Interviewer: The target is a DUF2383 domain-containing protein from Pseudomonas: MTSTTETLNDLIEIARDGKNFYEHALTEVKNPELKALFTEIAQSKAEIISALSSQVSAAGEKPAEQGTFAGSFRKYYTDVKTSFASKEKEEVTYVSELEEQEDRLLHALERAVNEHATPDAQASLRSQLEKARATHDRMRDLKHRMQAAH

The starting minibinder is: SRSAKVIAARVLDKLLYVIRKEVAHGLSPDEMRFFEDVMRDVIAAIDESEKLSPATKRMLKDLHGQVRDAGTQEERRAVLRRLEAARAALN

In silico complex, binder last:
């Protein structure tokens, strides 16, 4: 059984995975345009985390403070994968893995909106869903442009 | 691509992350399955690398197998110590 607060905390954990991954990628890539983009998207994840955390706190529960094992491991896996790649492929690899993380958050938000019963919770979740969709689409388009260049 | 030393350090750091979590809190079956799925790709990349010596390839694959196969807390702590020693040797 999954309560509204459990659902919100699951989403917070996934959003933390994304924020942490963008912040890590910032330390690894050198391209200033990518650094600027990743900084902007990390901030978007922080806003999602803040909004969802406020809802959990308002319900009298403790918001999730950490991400998941899968997200943390995927972040470190990407470092290993890029170590075998050329410089050009390093950037594509980070972008591809970050886009997959975007996809993970987007699908989790879509499920939460579709499964949630209360109108107030749905409105807040739809707002976060639109933020997640925007960053997902930006990263998908970037990934496709970089892959087409190869 | 990165140097052999950097590659080895990064692989060891990932194995350290996993074993430290396993010692402290354990991994769920889903977490273990995810770890193994991801490591399959890493192992393939290690095997195909022209930068890594055969000895380094064997060391990394052996330590991965030890993380995968450790079933008791005593075994996990032993693997942790071996990983820490291997990582320190690269500094």
């Amino acid at each position: 059984m999954t309560s509204t607060t459990e659902t919100l905390n699951d989403l917070i954990e996934i959003a933390r995975d994304g924020k942490n991954f963008y912040e890590h990628a910032l330390t690894e890539v050198k391209n200033p345009e990518l650094k600027a983009l990743f900084t902007e998207i990390a901030q978007s994840k922080a806003e999602i985390i803040s909004a969802l955390s406020s809802q959990v706190s308002a319900a009298g529960e403790k918001p999730a403070e950490q991400g998941t094992f899968a997200g943390s491991f995927r972040k470190y896996y990407t470092d290993v994968k890029t170590s075998f790649a050329s410089k050009e492929k390093e950037e594509v690899t980070y972008v591809s893995e970050l886009e997959e993380q975007e996809d993970r958050l987007l699908h989790a938000l879509e499920r939460a909106v579709n499964e949630h019963a209360t109108p107030d919770a749905q409105a807040s979740l739809r707002s976060q869903l639109e933020k997640a969709r925007a960053t997902h689409d930006r990263m998908r388009d970037l990934k496709h442009r970089m892959q087409a260049a190869h | 691509s990165r140097s052999a030393k950097v590659i080895a350090a990064r692989v060891l750091d990932k194995l350290l992350y996993v074993i430290r979590k396993e010692v402290a809190h354990g991994l769920s079956p889903d977490e273990m399955r995810f770890f193994e799925d991801v490591m399959r790709d890493v192992i393939a990349a290690i095997d195909e690398s022209e930068k890594l010596s055969p000895a380094t390839k064997r060391m990394l694959k052996d330590l991965h197998g030890q993380v995968r196969d450790a079933g008791t807390q005593e075994e996990r702590r032993a693997v942790l110590r071996r990983l820490e020693a291997a990582r320190a040797a690269l500094n």

Designer: All structures and binding effects here are model predictions, not experimental findings.

Interviewer: Binder K14, in helix 1, has no reliable contacts because the starting design's placement is uncertain. Say whether K14→L raises predicted binding.

Designer: It does, greatly, and this mutant becomes the reference. L14 nestles among target F73, Y76, Y77 and V80. That hydrophobic patch probably welcomes leucine, whereas burying a lysine's charge would be costly.

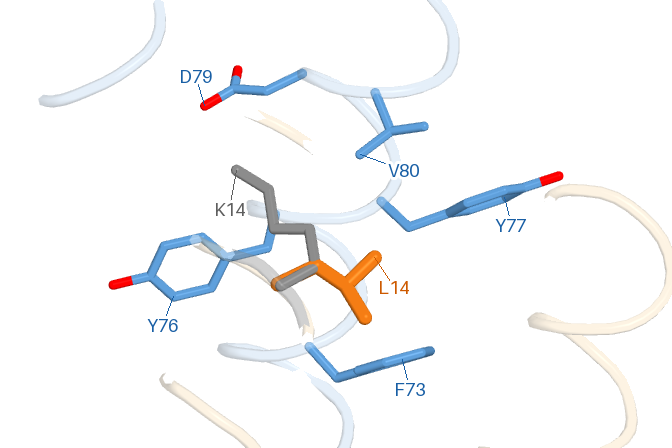
K14→L is shown with the old side chain gray, the new one orange, and target F73, Y76, Y77, D79 and V80 blue. In every panel, a dashed line is a polar contact in that particular model; a bond that most other predictions lack is treated as absent in the text.

Interviewer: Binder V23, also in helix 1, makes no consistent target contact. Would V23→I bind any differently from the reference?

Designer: No, essentially no differently in the predictions. Isoleucine finds no lasting partner either, so valine stays.

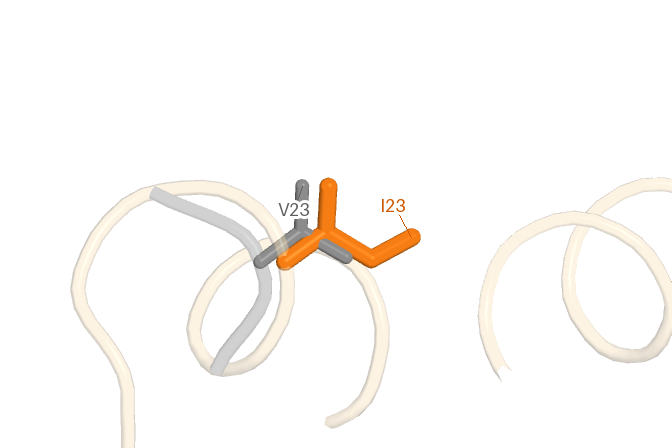
V23→I is shown with no target residue close enough to draw.

Interviewer: Binder S1, in the terminal loop, grazes target A85, S86 and K87. Does S1→I make a weaker binder?

Designer: No, predicted binding is about unchanged. I1 rests on target F84, and backbone hydrogen bonds join binder I1 and R2 to target A85 and S83, respectively. Contacts at a chain end may be too mobile to matter much. Serine stays.

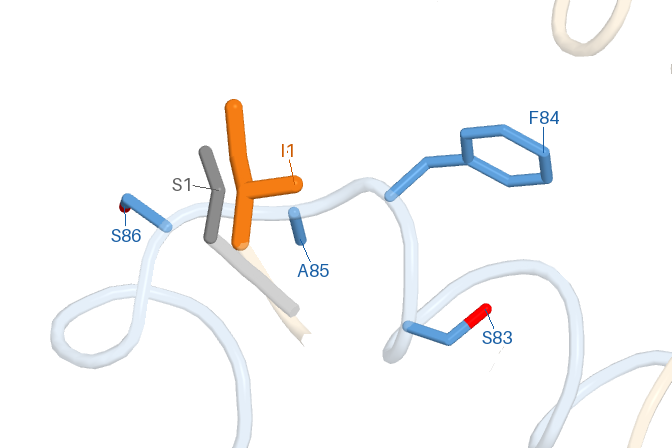
S1→I is shown beside target S83, F84, A85 and S86.

Interviewer: The binder's R77, in helix 4, has no regular partner on the target. Explain briefly how R77→K changes binding.

Designer: It leaves modelled binding as is. Lysine keeps the positive charge and likewise stays out of the interface, so the reference stands.

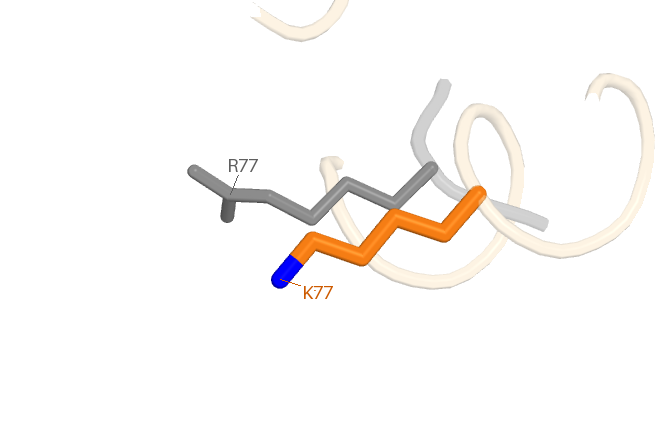
R77→K is shown with no target residue nearby.

Interviewer: Binder loop residue R2 lies against target S83 and forms a salt bridge with E90. Would R2→Q outcompete the reference?

Designer: Plausibly not; they look evenly matched in the predictions. Glutamine loses both contacts, suggesting that they contribute little, as is common for exposed salt bridges. Arginine stays.

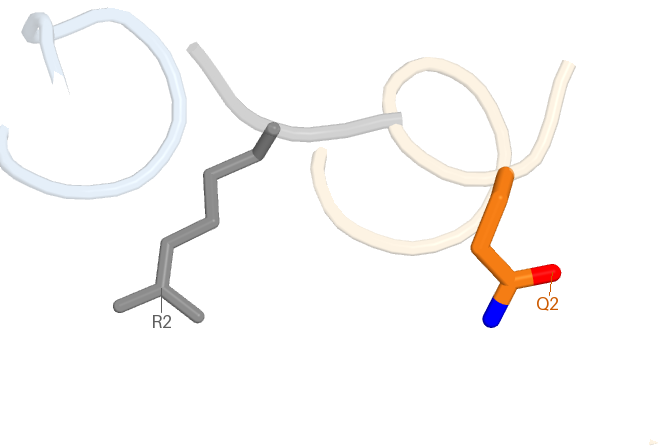
R2→Q is shown with the old binder overlaid on the new pose and no target residue in range.

Interviewer: Binder V6, in helix 1, just brushes target S83. Does the binder bind better with V6→Y?

Designer: No, it is predicted to bind about the same. Tyrosine leans on target S83. Binder R10 trades hydrogen bonds to target D79 and T82 for a D79 salt bridge and contact with S83. These changes may cancel, and valine stays.

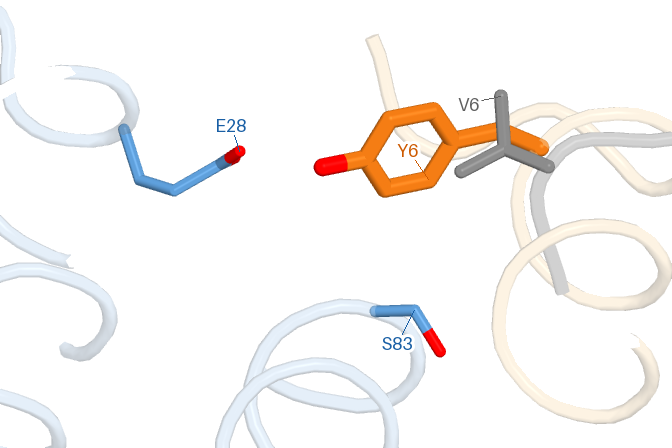
V6→Y is shown beside target E28 and S83.

Interviewer: Binder L14 sits among target F73, Y76, Y77 and V80. Say whether L14→V raises binding.

Designer: It doesn't; it lowers predicted binding, so leucine stays. Valine reaches only target F73 and Y76, while binder I7 and R10 lose their packing against target S83 and V80, respectively. Being hydrophobic is apparently not enough here: the side chain also needs reach.

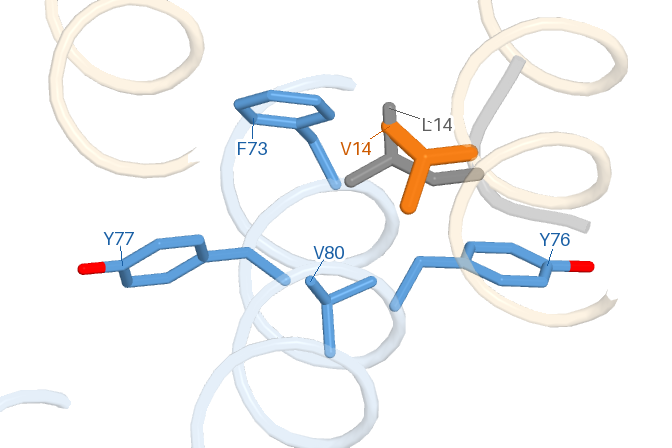
L14→V is shown with target F73, Y76, Y77 and V80.

Interviewer: Binder R2 contacts target S83 and E90, and binder A45, in helix 2, touches target F84. Would R2→H with A45→L bind any differently?

Designer: No, essentially no differently as modelled, and neither is kept. H2 rests on target S83 and hydrogen-bonds to its backbone and to E90, while L45 still meets target F84. Binder S1 gains contact with target F84 and a backbone hydrogen bond to A85, without evident benefit.

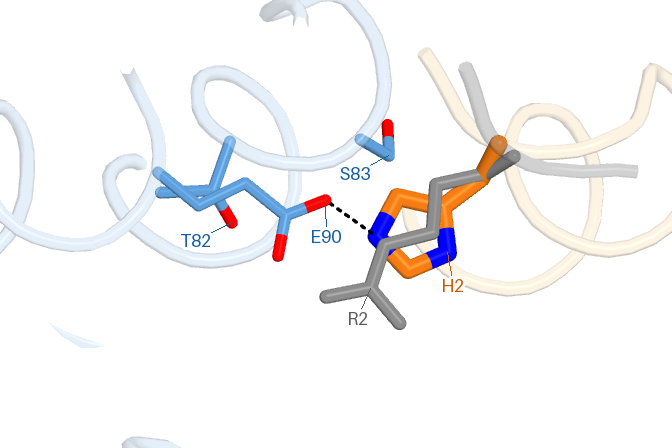
R2→H is shown beside target T82, S83 and E90.

Interviewer: Binder K21, in helix 1, lies against target F69, and binder A45 against target F84. Does K21→E with A45→E make a weaker binder?

Designer: No, it is predicted to make a stronger one, and both substitutions enter the reference. Each glutamate keeps the old residue's partner. Binder S1 gains contact with target F84, and binder S1 and R2 form backbone hydrogen bonds with target A85 and S83. Those also appear in the previous mutant, so the contacts don't explain the gain. Added negative charge might help, but neither substitution can be credited alone.

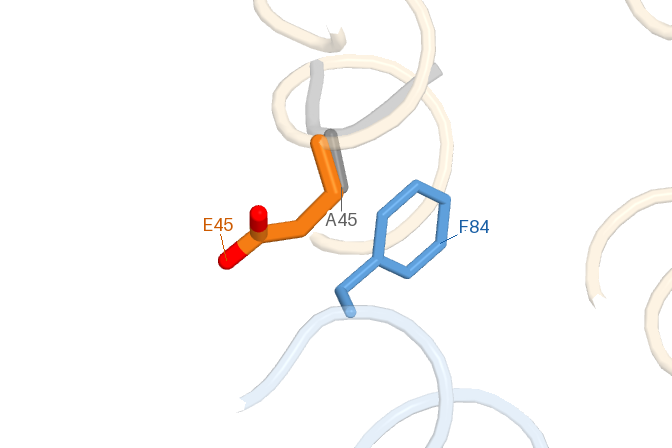
A45→E is shown beside target F84.

Interviewer: Binder V38, in helix 2, touches target F73 and Y77. Would V38→M outcompete the reference?

Designer: Yes, on these predictions it plausibly would, and it becomes the reference. M38 keeps both partners. Binder M39 now meets target F73, binder D41 hydrogen-bonds to target Y77, and binder L52 reaches target F84. The longer, flexible side chain may let the surfaces settle together more snugly.

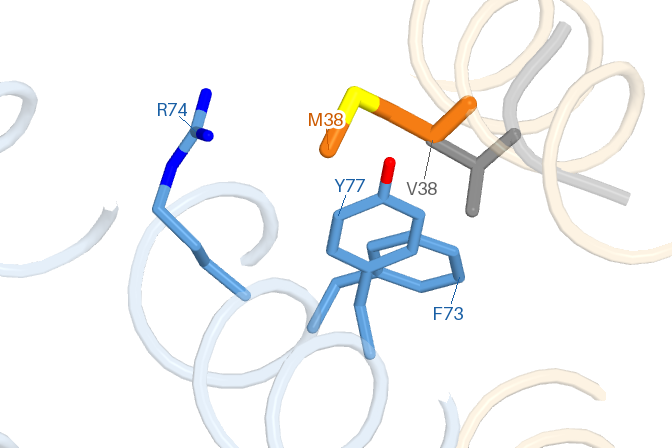
V38→M is shown with target F73, R74 and Y77.

Interviewer: Binder F34, in helix 2, covers target F69, A70 and F73. Does the binder bind better with F34→E?

Designer: No, predicted binding is worse, so phenylalanine stays. Glutamate forms a salt bridge with target R74, which binder M38 now touches too. But the ring's contacts vanish, and binder F35 loses target F69. A charge pair probably cannot repay that lost hydrophobic packing.

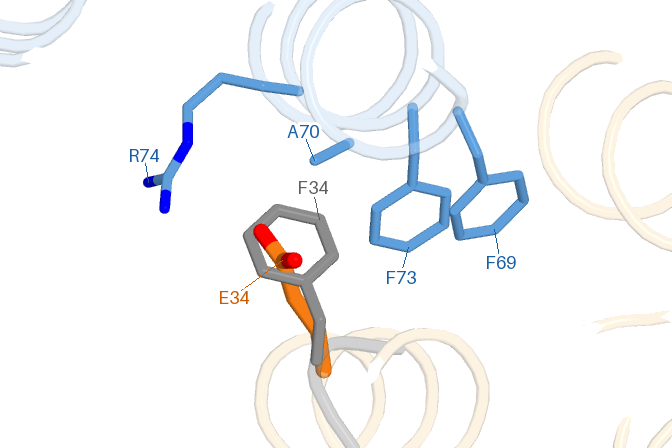
F34→E is shown with target F69, A70, F73 and R74.

Interviewer: Starting from that same ring on target F69, A70 and F73, say whether F34→L raises binding.

Designer: It doesn't; computed binding is flat, and the reference stands. Leucine retains target A70 and F73, while binder M38 and F35 change contacts just as with glutamate. This suggests that nonpolar cover over those two target residues matters more than an aromatic ring.

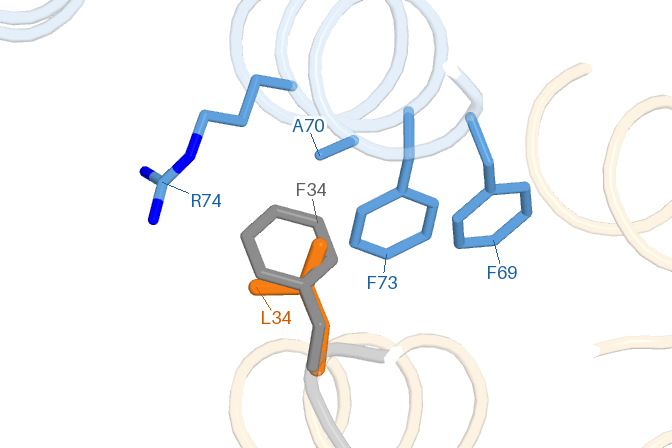
F34→L is shown with target F69, A70, F73 and R74.

Interviewer: Binder S49, in a loop, rests against target F84. Would S49→A bind any differently?

Designer: No, essentially no difference is expected. Alanine still touches target F84, although binder L52 no longer does. Neither that lost contact nor the hydroxyl seems essential. Serine stays.

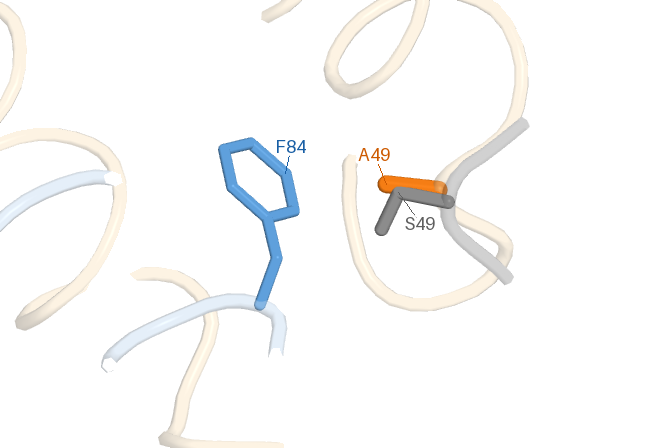
S49→A is shown beside target F84.

Interviewer: Binder E45 also touches target F84. Does E45→L make a weaker binder?

Designer: No, modelled binding is about unchanged, so glutamate stays. Leucine contacts target K81 as well as F84. Position 45 apparently needs no charge, which hints that K21→E matters more in the earlier pair, though no mutant adds it alone.

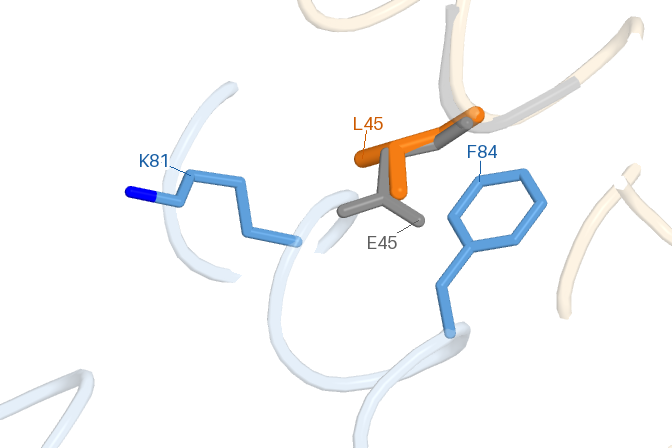
E45→L is shown beside target K81 and F84.

Interviewer: Binder Y17, in helix 1, lies across target F69, S72, F73 and Y76, while binder D30, in helix 2, has no persistent target contact. How does Y17→F with D30→E change binding?

Designer: It leaves predicted binding as is, and neither is kept. F17 preserves the same contacts and E30 remains unengaged, so the ring probably does the work without needing its hydroxyl.

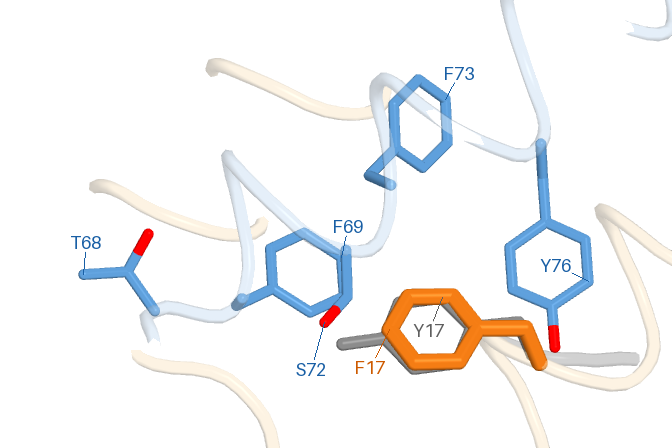
Y17→F is shown with target T68, F69, S72, F73 and Y76.

Interviewer: Binder S1 now touches target F84 and shares a backbone hydrogen bond with A85. Does the binder bind better with S1→M?

Designer: No, about the same by prediction, so serine stays. Methionine keeps both interactions, and a backbone bond generally asks little of the side chain.

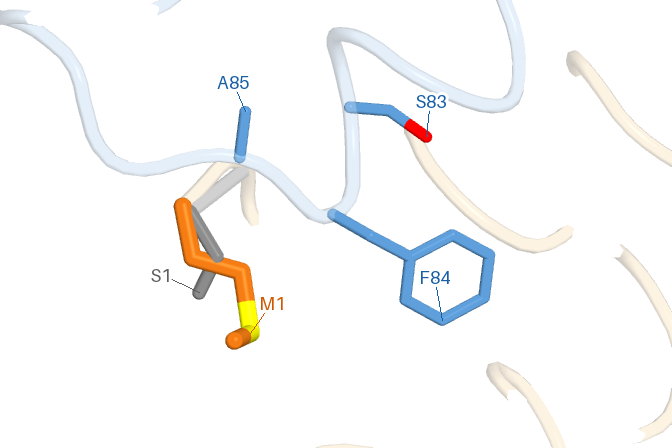
S1→M is shown beside target S83, F84 and A85.

Interviewer: Which design ranks best overall?

Designer: The reference carrying K14→L, K21→E, V38→M and A45→E, which has a confidently modelled interface and is predicted to bind far better than the start: SRSAKVIAARVLDLLLYVIREEVAHGLSPDEMRFFEDMMRDVIAEIDESEKLSPATKRMLKDLHGQVRDAGTQEERRAVLRRLEAARAALN

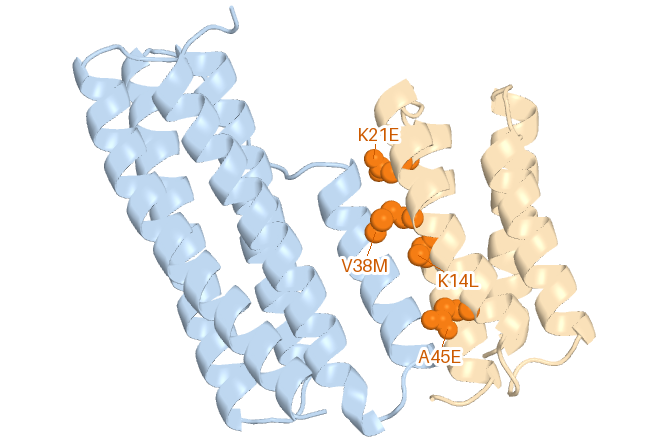
The final complex is shown with the target pale blue, the binder pale orange, and side chains that differ from the start as orange spheres.

Interviewer: What does this target want from a binder?

Designer: The predictions favor hydrophobic cover, from binder helices 1 and 2, along the target's F69, F73, Y76, Y77, V80 and F84. On the binder, they favor leucine's reach at 14, methionine over valine at 38, and a bulky nonpolar residue, phenylalanine or leucine, at 34. Tyrosine or phenylalanine serves at 17. Glutamates at 21 and 45 are favored as a pair, though 45 accepts leucine too.

Extra contacts near the binder's N-terminus and conservative substitutions outside the interface bring no clear predicted gain. The changes to avoid are lysine or the shorter valine at 14, and trading nonpolar packing at 34 for a salt bridge.